Designing a nanobody against a Clostridium YmaF family protein

The target is a YmaF family protein from Clostridium, possibly a single domain of it: MKQSQTNKRQTHNHEFQSSVDYVKDGEGMEHSHRIAGVTGPSIKDGQSHVHKVNIFIDTSSDHYHEISGTTVPALYINGRKHVHLLMGTTTYDDGHEHNYYLTTLVEDPTTMQKDNKY

The starting binder is a nanobody of 121 residues: EVQLLESGGGLVQPGGSLRLSCAASGFTSEPLYLSWVRQAPGKGPEWVSGINENGDSTYYADSVKGRFTISRDNSKNTLYLQMNSLRAEDTAVYYCARLTLEEDGRFIVYRGQGTLVTVSS

The two are predicted to dock like this:
Amino acid sequence: MKQSQTNKRQTHNHEFQSSVDYVKDGEGMEHSHRIAGVTGPSIKDGQSHVHKVNIFIDTSSDHYHEISGTTVPALYINGRKHVHLLMGTTTYDDGHEHNYYLTTLVEDPTTMQKDNKY
Amino acid sequence: EVQLLESGGGLVQPGGSLRLSCAASGFTSEPLYLSWVRQAPGKGPEWVSGINENGDSTYYADSVKGRFTISRDNSKNTLYLQMNSLRAEDTAVYYCARLTLEEDGRFIVYRGQGTLVTVSS
């Protein structure tokens, strides 16, 4: 397809795990869907950065939805590690959609440095 | 029990101003991040503004920069959003959100029940 190629560095992404808000399905049953995935690579945004997300969420009540969105800019904790918020609405399916509001985990909390010696 | 309670919403004409408050209670640790999120009728949630734990960094969505100001008063455990030059598209339920780090290492986002802001002529 196509490649992102300006400097070719992809510094990090983030894992996330959450659930969408509960909503009634077509038979009136309250249900939710689990969210799990990894963001795309960092995208510069002024003095900070964001990440894109495009995933399927799990099947519940015989259907599923998709999530597509862009995170909030980086939120630094303790001065070094950071997370991102992600919120939005799923795709519409089975007569409804779900809102979601989540935070990622920190970026790669450890690196296997190639120049780390024994 | 932890609680976030928003207040200060109401009906205002375009160009007007409102000040939202969010009182926090029951939390045993300081927030890592506080924010305002809004949801317009029939739309998904949208991040508006945020402020870090120390209060020395503030962040704004492009749609509100220059018009909204986030601030906090740690002595009252309260988060504020001053909204000026309001527009019809600012009509939404406004929620405050609090990012915490739990004892087990999880990041949890708490959100209040919201306060309605209606901007209409």
């Amino acid at each position: 397809m196509k490649q992102s190629q300006t400097n070719k560095r992809q510094t990090h992404n983030h894992e996330f795990q959450s659930s969408v808000d509960y909503v009634k399905d077509g038979e009136g049953m309250e249900h939710s869907h689990r969210i799990a995935g990894v963001t795309g690579p960092s995208i510069k945004d002024g003095q900070s950065h964001v990440h894109k997300v495009n995933i399927f969420i799990d099947t519940s009540s015989d259907h599923y939805h998709e999530i597509s969105g862009t995170t909030v800019p980086a939120l630094y904790i303790n001065g070094r590690k950071h997370v991102h918020l992600l919120m939005g609405t799923t795709t519409y399916d089975d007569g409804h959609e779900h809102n979601y509001y989540l935070t990622t985990l920190v970026e790669d909390p450890t690196t296997m440095q190639k120049d780390n010696k024994y | 029990e932890v609680q976030l309670l928003e207040s200060g919403g109401g009906l205002v004409q375009p160009g007007g101003s409102l000040r939202l408050s969010c009182a926090a209670s029951g939390f045993t640790s300081e927030p890592l991040y506080l924010s305002w999120v809004r949801q317009a009728p029939g739309k998904g949630p949208e991040w508006v503004s945020g402020i870090n734990e120390n209060g020395d960094s503030t962040y704004y969505a492009d749609s509100v920069k220059g018009r909204f100001t986030i601030s906090r008063d740690n002595s009252k455990n309260t988060l504020y959003l001053q909204m000026n030059s309001l527009r019809a598209e600012d009509t939404a339920v406004y929620y405050c959100a609090r990012l915490t780090l739990e004892e087990d290492g999880r990041f949890i986002v708490y959100r209040g029940q919201g306060t309605l802001v209606t901007v209409s002529s």

Residues are numbered sequentially along each chain, not by an antibody scheme. Every structure and binding outcome here is computed rather than measured.

The site is a largely hydrophobic surface, formed by target strand residues such as L75, I77, V83, L85, M87, Y101 and T103 and by neighbouring loops. The nanobody meets it with its binding loops, the CDRs, and with framework residues including V37, P45 and W47. Each round mutates the best design so far, called the reference, and is judged against it.

Round 1 makes N54D in CDR2 and F107L in CDR3. Binder N54 has no lasting contact, while F107 rests against target I77, V83 and V106. What verdict would you give this pair?

Result: Neutral; predicted binding is flat, and the starting design remains the reference. L107 only grazes target V83, T103 and T104, which suggests that the phenyl ring is dispensable in this setting.

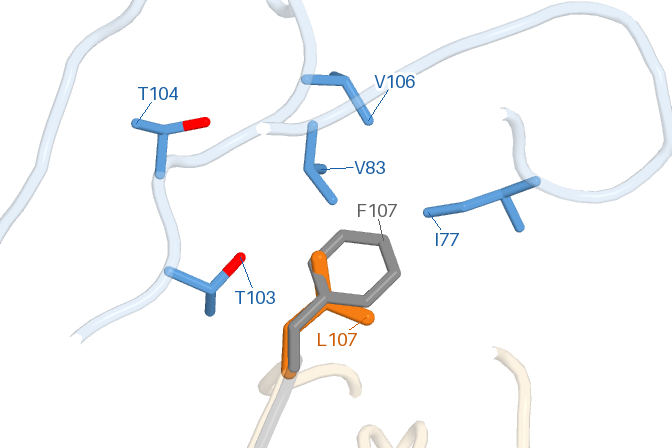
F107L, with the old side chain gray, the new one orange, and target I77, V83, T103, T104 and V106 blue. Only one of the repeated predictions is pictured each time, with dashes for its possible hydrogen bonds; the text counts only contacts that most of the models share.

Round 2 pairs F107L with L101E, at a CDR3 position that does not engage the target. How does this binder compare with the reference?

Result: It is predicted to bind comparably and is set aside. Binder E101 finds no partner, L107 again makes only light contact, and W47 leaves target P73. The added charge is probably tolerated because it stays out of the interface.

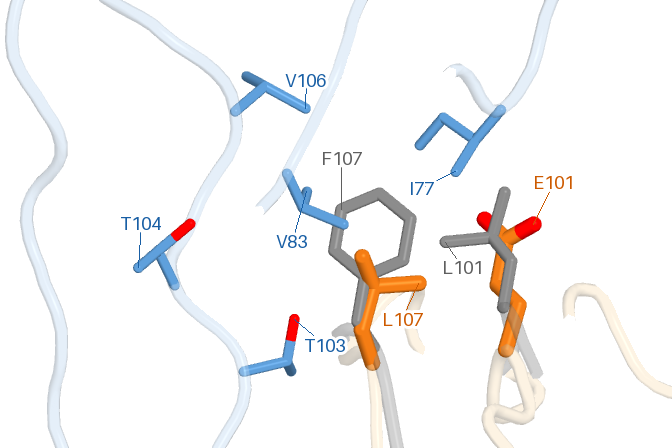
F107L and L101E, with target I77, V83, T103 and V106.

Round 3 combines L32F in CDR1 with F107Y. Both original side chains touch target I77. Does enlarging them damage binding?

Result: It doesn't; modelled binding is stable, and the reference stands. F32 keeps target I77, and Y107 lies against target V83 and T103. Binder Y59 reaches target L75 and binder R111 forms a salt bridge with target D21, yet these additions bring no net gain.

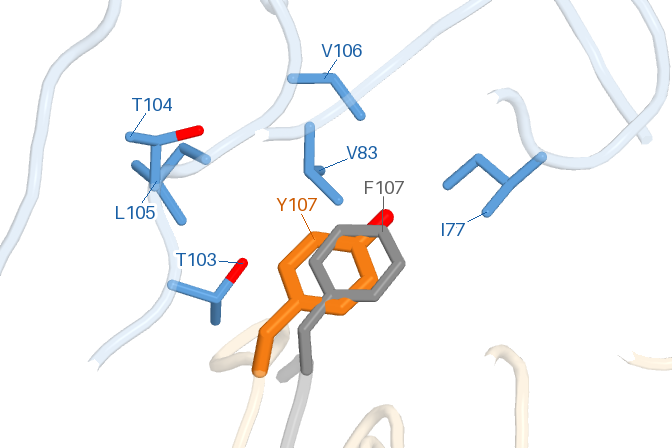
F107Y, with target I77, V83, T103 and L105.

Round 4 makes Y33L and S35K in CDR1. Binder Y33 covers target L75 and L85, while S35 brushes target L85 and Y101. How would you describe the consequence?

Result: Decline, and a large one in the prediction. The variant cannot be placed reliably on the target, so there are no contacts to interpret. A long, charged lysine may fit poorly beside these hydrophobic residues, but its effect cannot be separated from the loss of the tyrosine.

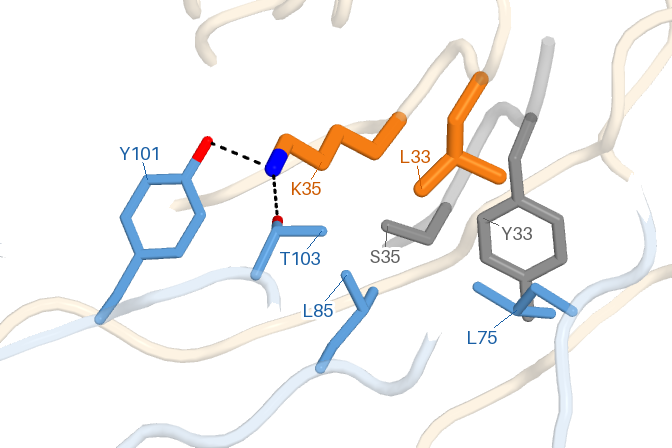
Y33L and S35K, with target L75, L85, Y101 and T103.

Round 5 tries D56G in CDR2 and T100Y in CDR3, where neither original residue holds a contact. Would these make the binder worse or better?

Result: Neither, as modelled. The new residues also stay off the target. Elsewhere, binder G44 gains a backbone hydrogen bond to target T89, and F107 takes over target T103 from V109. A bigger side chain seems to offer little when it meets nothing.

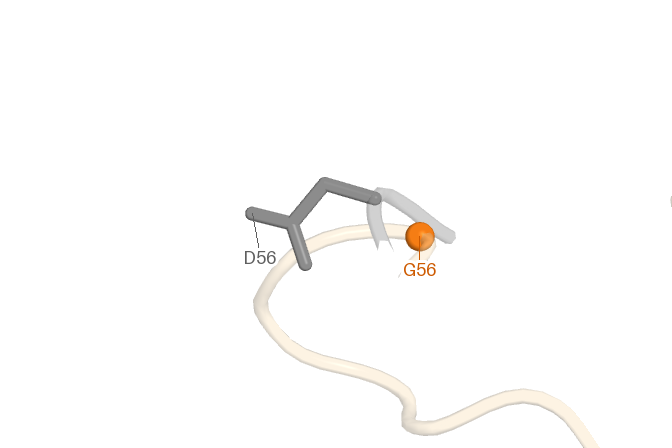
D56G, with the old binder laid onto the new pose and no target residue near enough to draw.

Round 6 makes Y33T and S35G, shrinking the tyrosine over target L75 and L85 and the serine near target Y101. What is your verdict?

Result: Unfavourable; predicted binding goes down. T33 keeps target L75 but loses L85, and G35 has no stable contact. Binder V109 also lets go of target Y101 and T103. The smaller residues probably leave the hydrophobic patch less well covered.

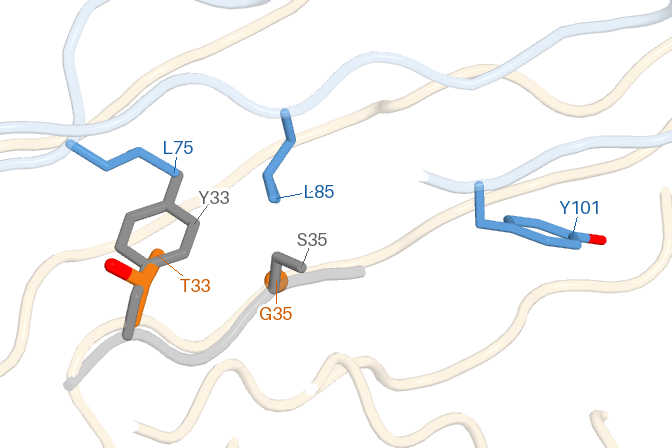
Y33T and S35G, with target L75, L85 and Y101.

Round 7 introduces L32P and G55D. Binder L32 leans on target I77, while G55 in CDR2 has no partner. How does the variant compare with the reference?

Result: It is expected to bind comparably and is not kept. P32 loses target I77, and the pose shifts. CDR3 gives up contacts with target T103 and V106, while binder Y59 gains target S48 and P73, and G44 bonds to target T89. Gains and losses may roughly cancel.

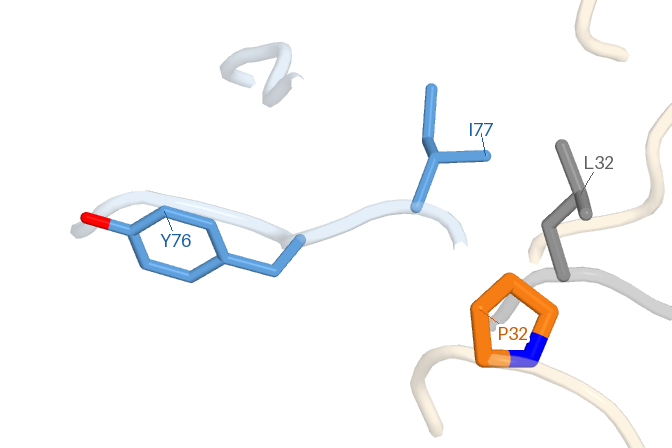
L32P, with target Y76 and I77.

Round 8 makes A97I and F107Q in CDR3. A97 touches target Y101, and F107 touches target I77, V83 and V106. Does this damage binding?

Result: It doesn't; computed binding holds level, so the reference is unchanged. I97 only skims target Y101. Q107 meets target L105 and hydrogen-bonds to the backbone of target T104, perhaps compensating for the lost ring.

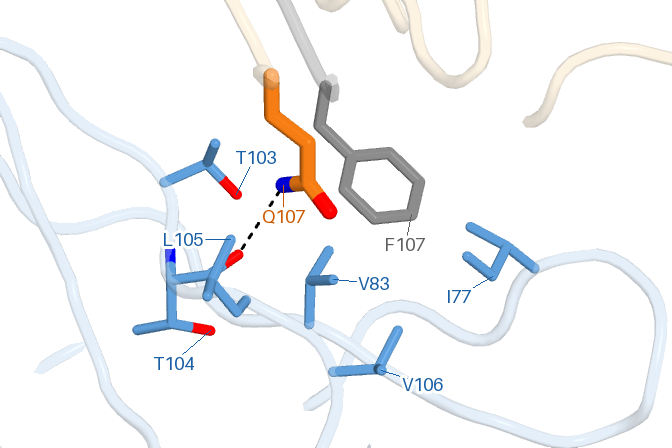
F107Q, with target I77, V83, T104 and L105.

Round 9 combines Y33F with V109Y. Binder Y33 sits on target L75 and L85, and V109 in CDR3 sits on target Y101 and T103. What is the effect on binding?

Result: None, by prediction, and neither mutation is kept. F33 retains target L75 and Y109 retains target Y101, but each loses its other partner. Binder P45 and R111 gain contact with target Y101, which may offset the losses.

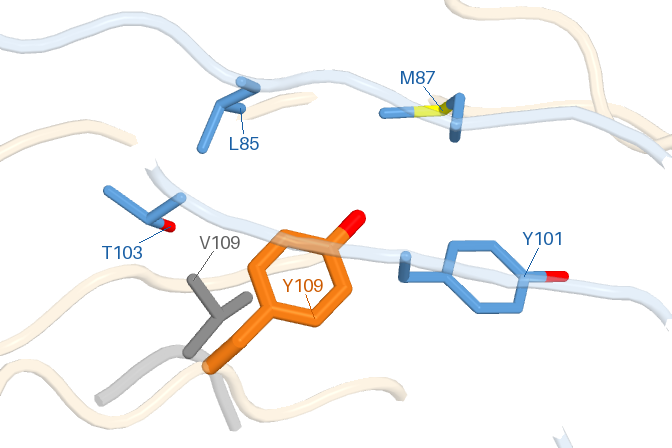
V109Y, with target L85, M87, Y101 and T103.

Round 10 makes F107Y and V109I, adding a hydroxyl to the ring near target I77, V83 and V106, and a carbon to the side chain on target Y101 and T103. Would the binder be worse or better?

Result: Better in the prediction, and this becomes the reference. Y107 contacts target I77, T103 and L105, while I109 adds target L102 to the valine's partners. Binder Y59 also settles on target L75. Since F107Y gave no gain alongside L32F, fuller packing by isoleucine is a plausible contributor, though neither mutation is tested alone.

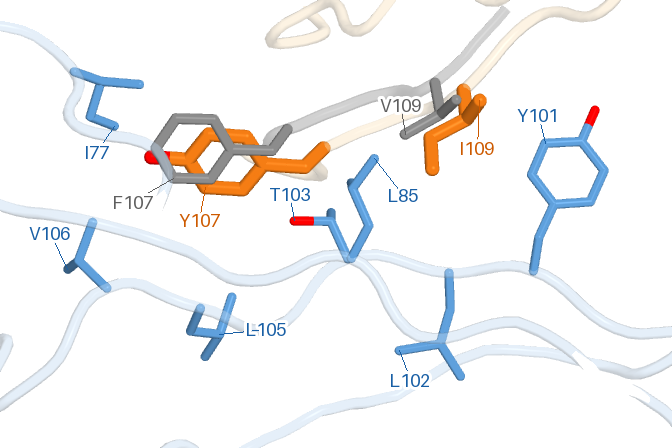
F107Y and V109I, with target I77, Y101, L102, T103 and L105.

Round 11 tries Y59R and Y107T. Binder Y59 in CDR2 lies on target L75, and Y107 spans target I77, T103 and L105. What verdict do these earn?

Result: Unfavourable; modelled binding falls, and both tyrosines stay. R59 merely brushes target A74, and T107 scarcely reaches target T103 and T104. A charged chain and a short polar one seem unable to replace two broad rings on this surface.

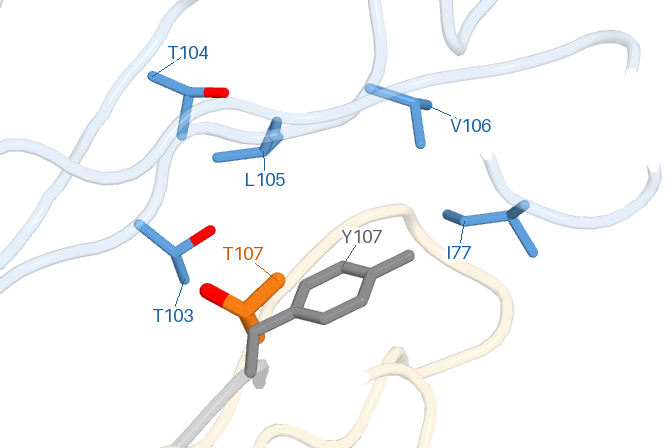
Y107T, with target I77, T103, T104 and L105.

Round 12 makes S29F and I109M. Binder S29 in CDR1 has no regular contact, while I109 meets target Y101, L102 and T103. How does this compare with the reference?

Result: It is predicted to bind better, and both mutations are carried forward. M109 reaches target L85 and M87, binder P45 and R111 engage target Y101, and Y107 releases target L105. The flexible methionine may suit this hydrophobic patch. F29 remains off the target, although an indirect contribution is possible.

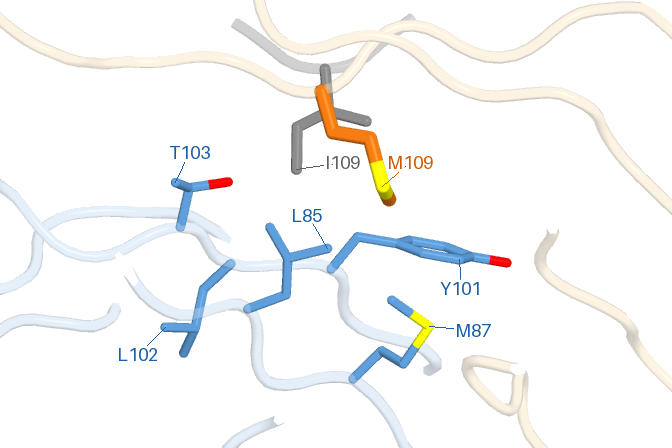
I109M, with target L85, M87, Y101, L102 and T103.

Round 13 pairs Y33V with N54D. Binder Y33 now rests on target L75, and N54 still has no partner. Does the pair harm binding?

Result: It doesn't; predicted binding improves, giving a new reference. V33 contacts target I77, and binder E53 gains a hydrogen bond to the backbone of target N78. D54 makes no lasting contact. The compact valine may let CDR2 approach the target. N54D brought no gain in round 1, but it could help position its neighbour here.

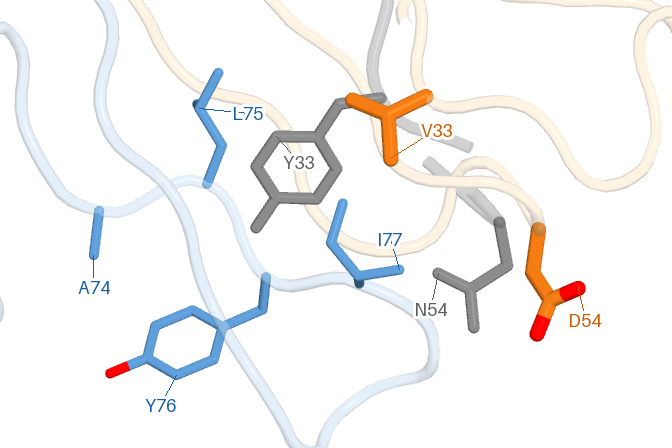
Y33V and N54D, with target A74, L75, Y76 and I77.

Round 14 makes E53S and R106K. Binder E53 touches and hydrogen-bonds to target N78, while R106 in CDR3 lies along target Q17. Which verdict describes the consequence?

Result: Decline, as computed. K106 keeps target Q17 and even adds a hydrogen bond, but S53 loses the target. Serine is probably too short to reach target N78, though the lysine may share the cost.

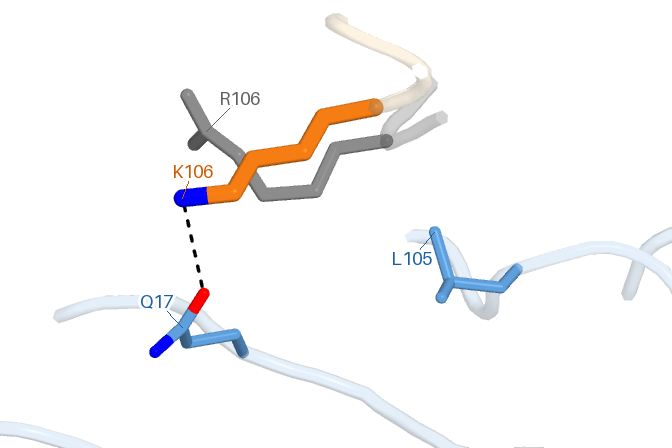
R106K, with target Q17 and L105.

Round 15 introduces L99D and Y107D in CDR3. In the reference, L99 contacts target L85, and Y107 contacts target I77, V83 and T103. Would binding get worse or better?

Result: Far worse, by prediction. D99 hydrogen-bonds to target T103, and D107 makes backbone hydrogen bonds with target Q17 and S18. However, binder E53 loses its bond to target N78, and binder R106 comes close to the like charge of target R34. The new bonds probably cannot repay the lost hydrophobic packing and the cost of stripping water from two carboxylates.

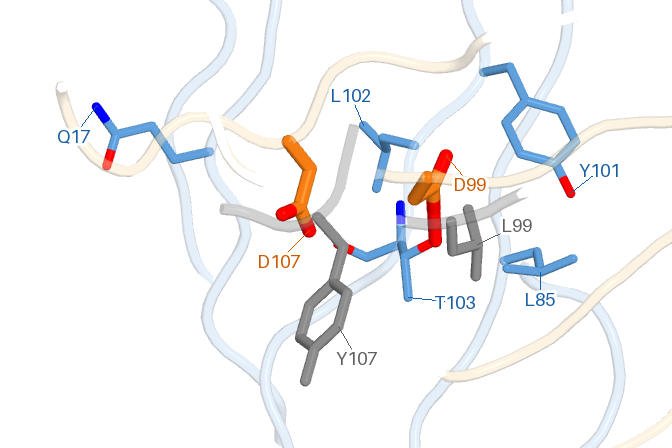
Y107D and L99D, with the old binder laid onto the new pose beside target Q17, L85, Y101 and T103.

Round 16 combines E53S with M109V. Binder E53 holds target N78, and M109 now lies against target M87 and Y101. What is your verdict here?

Result: Unfavourable; expected binding drops. S53 again has no partner, and V109 touches target T103 in place of the methionine's contacts. Two declines sharing E53S strengthen the case for glutamate, without isolating it.

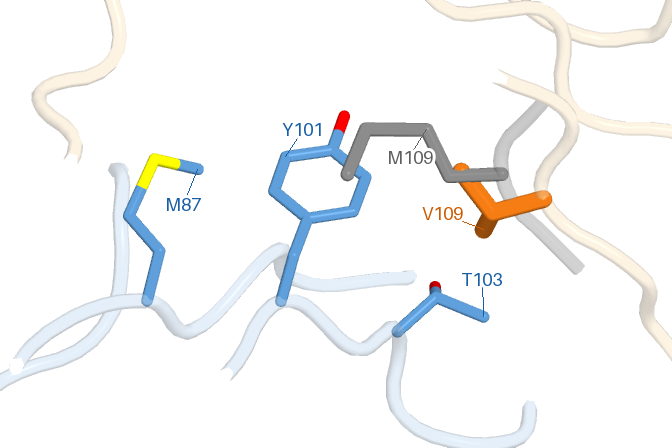
M109V, with target M87, Y101 and T103.

Round 17 makes Y59D and G105L. Binder Y59 covers target L75, and binder G105 in CDR3 just reaches target L105. How does the variant fare against the reference?

Result: It is modelled to bind worse. D59 contacts target P73 instead of L75, and the new leucine gains no firmer hold than glycine had. Binder V33 picks up target L75, but apparently does not make up for the missing ring.

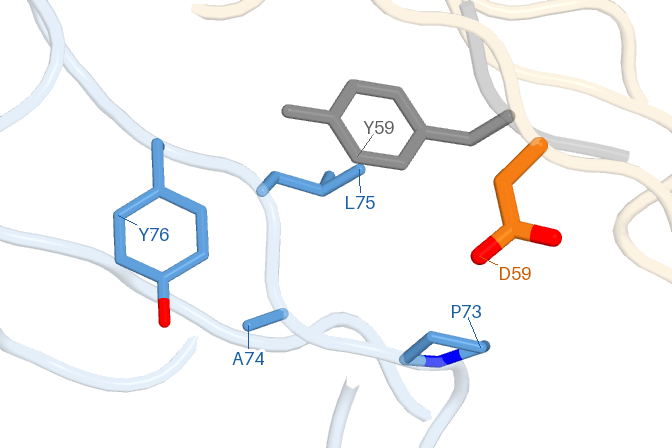
Y59D, with target P73, A74, L75 and Y76.

Round 18 tries E53R and Y107R, replacing the glutamate bonded to target N78 and the tyrosine on target I77, V83 and T103. Do the arginines damage binding?

Result: They do; predicted binding suffers greatly. The pose shifts, R53 only grazes target I77, and R107 keeps just target T103. Together with round 15, this suggests that charge of either sign suits binder position 107 poorly, although both variants also lose the bond to target N78.

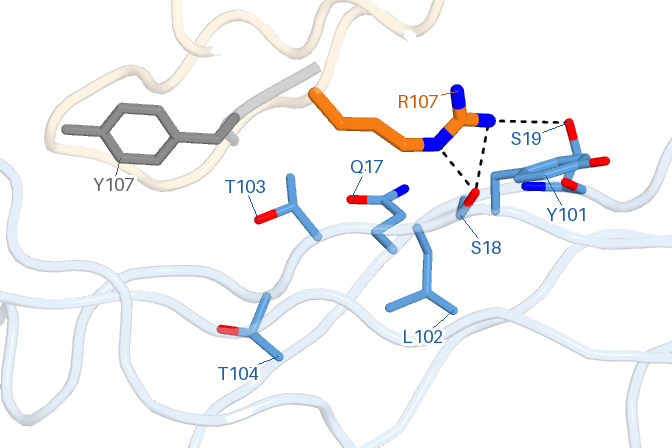
Y107R, with target Q17, Y101, T103 and T104.

Round 19 makes V33N and R106S. Binder V33 sits against target I77, and R106 against target Q17. What is the consequence?

Result: Decline, predicted to be steep. N33 makes only faint contact with target Y76 and I77, as does S106 with target L105. Binder E53 also loses its hydrogen bond. A polar amide may be a poor match for target I77, but the shortened side chain at 106 could matter too.

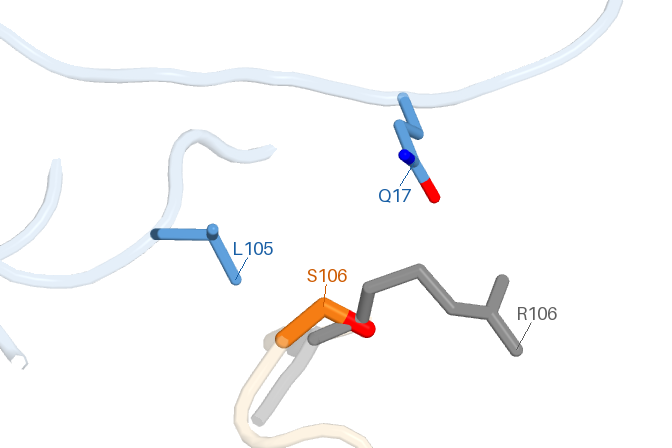
R106S, with target Q17 and L105.

The best design overall comes from round 13: EVQLLESGGGLVQPGGSLRLSCAASGFTFEPLVLSWVRQAPGKGPEWVSGINEDGDSTYYADSVKGRFTISRDNSKNTLYLQMNSLRAEDTAVYYCARLTLEEDGRYIMYRGQGTLVTVSS

It carries S29F, Y33V, N54D, F107Y and V109M. It is predicted to bind far better than the starting nanobody, and its interface is modelled with confidence.

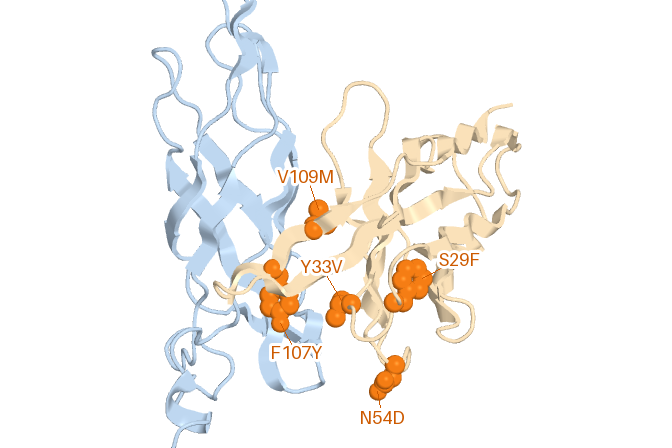
The final complex, with the target pale blue, the binder pale orange, and side chains that differ from the start as orange spheres.

So what does this target want? The predictions favour hydrophobic coverage of its strands. That means a compact valine at binder position 33 against target I77, tyrosine at 59 over target L75, and leucine at 99 on target L85. They also favour tyrosine at 107 across target I77, V83 and T103, though other uncharged residues are tolerated there in the starting design, and methionine at 109 against target M87 and Y101. Binder framework residues V37, P45 and W47, never varied, complete the packing around target M87.

Around that core, the favoured design uses long polar side chains: E53 for the backbone of target N78, R106 for target Q17, and R111 for target Y101. Because mutations come in pairs, each individual preference is an inference. The predictions argue against charges at binder positions 35, 59, 99 and 107, against small polar residues at 33, and against replacing E53. They also caution against trading hydrophobic packing for hydrogen bonds from charged side chains.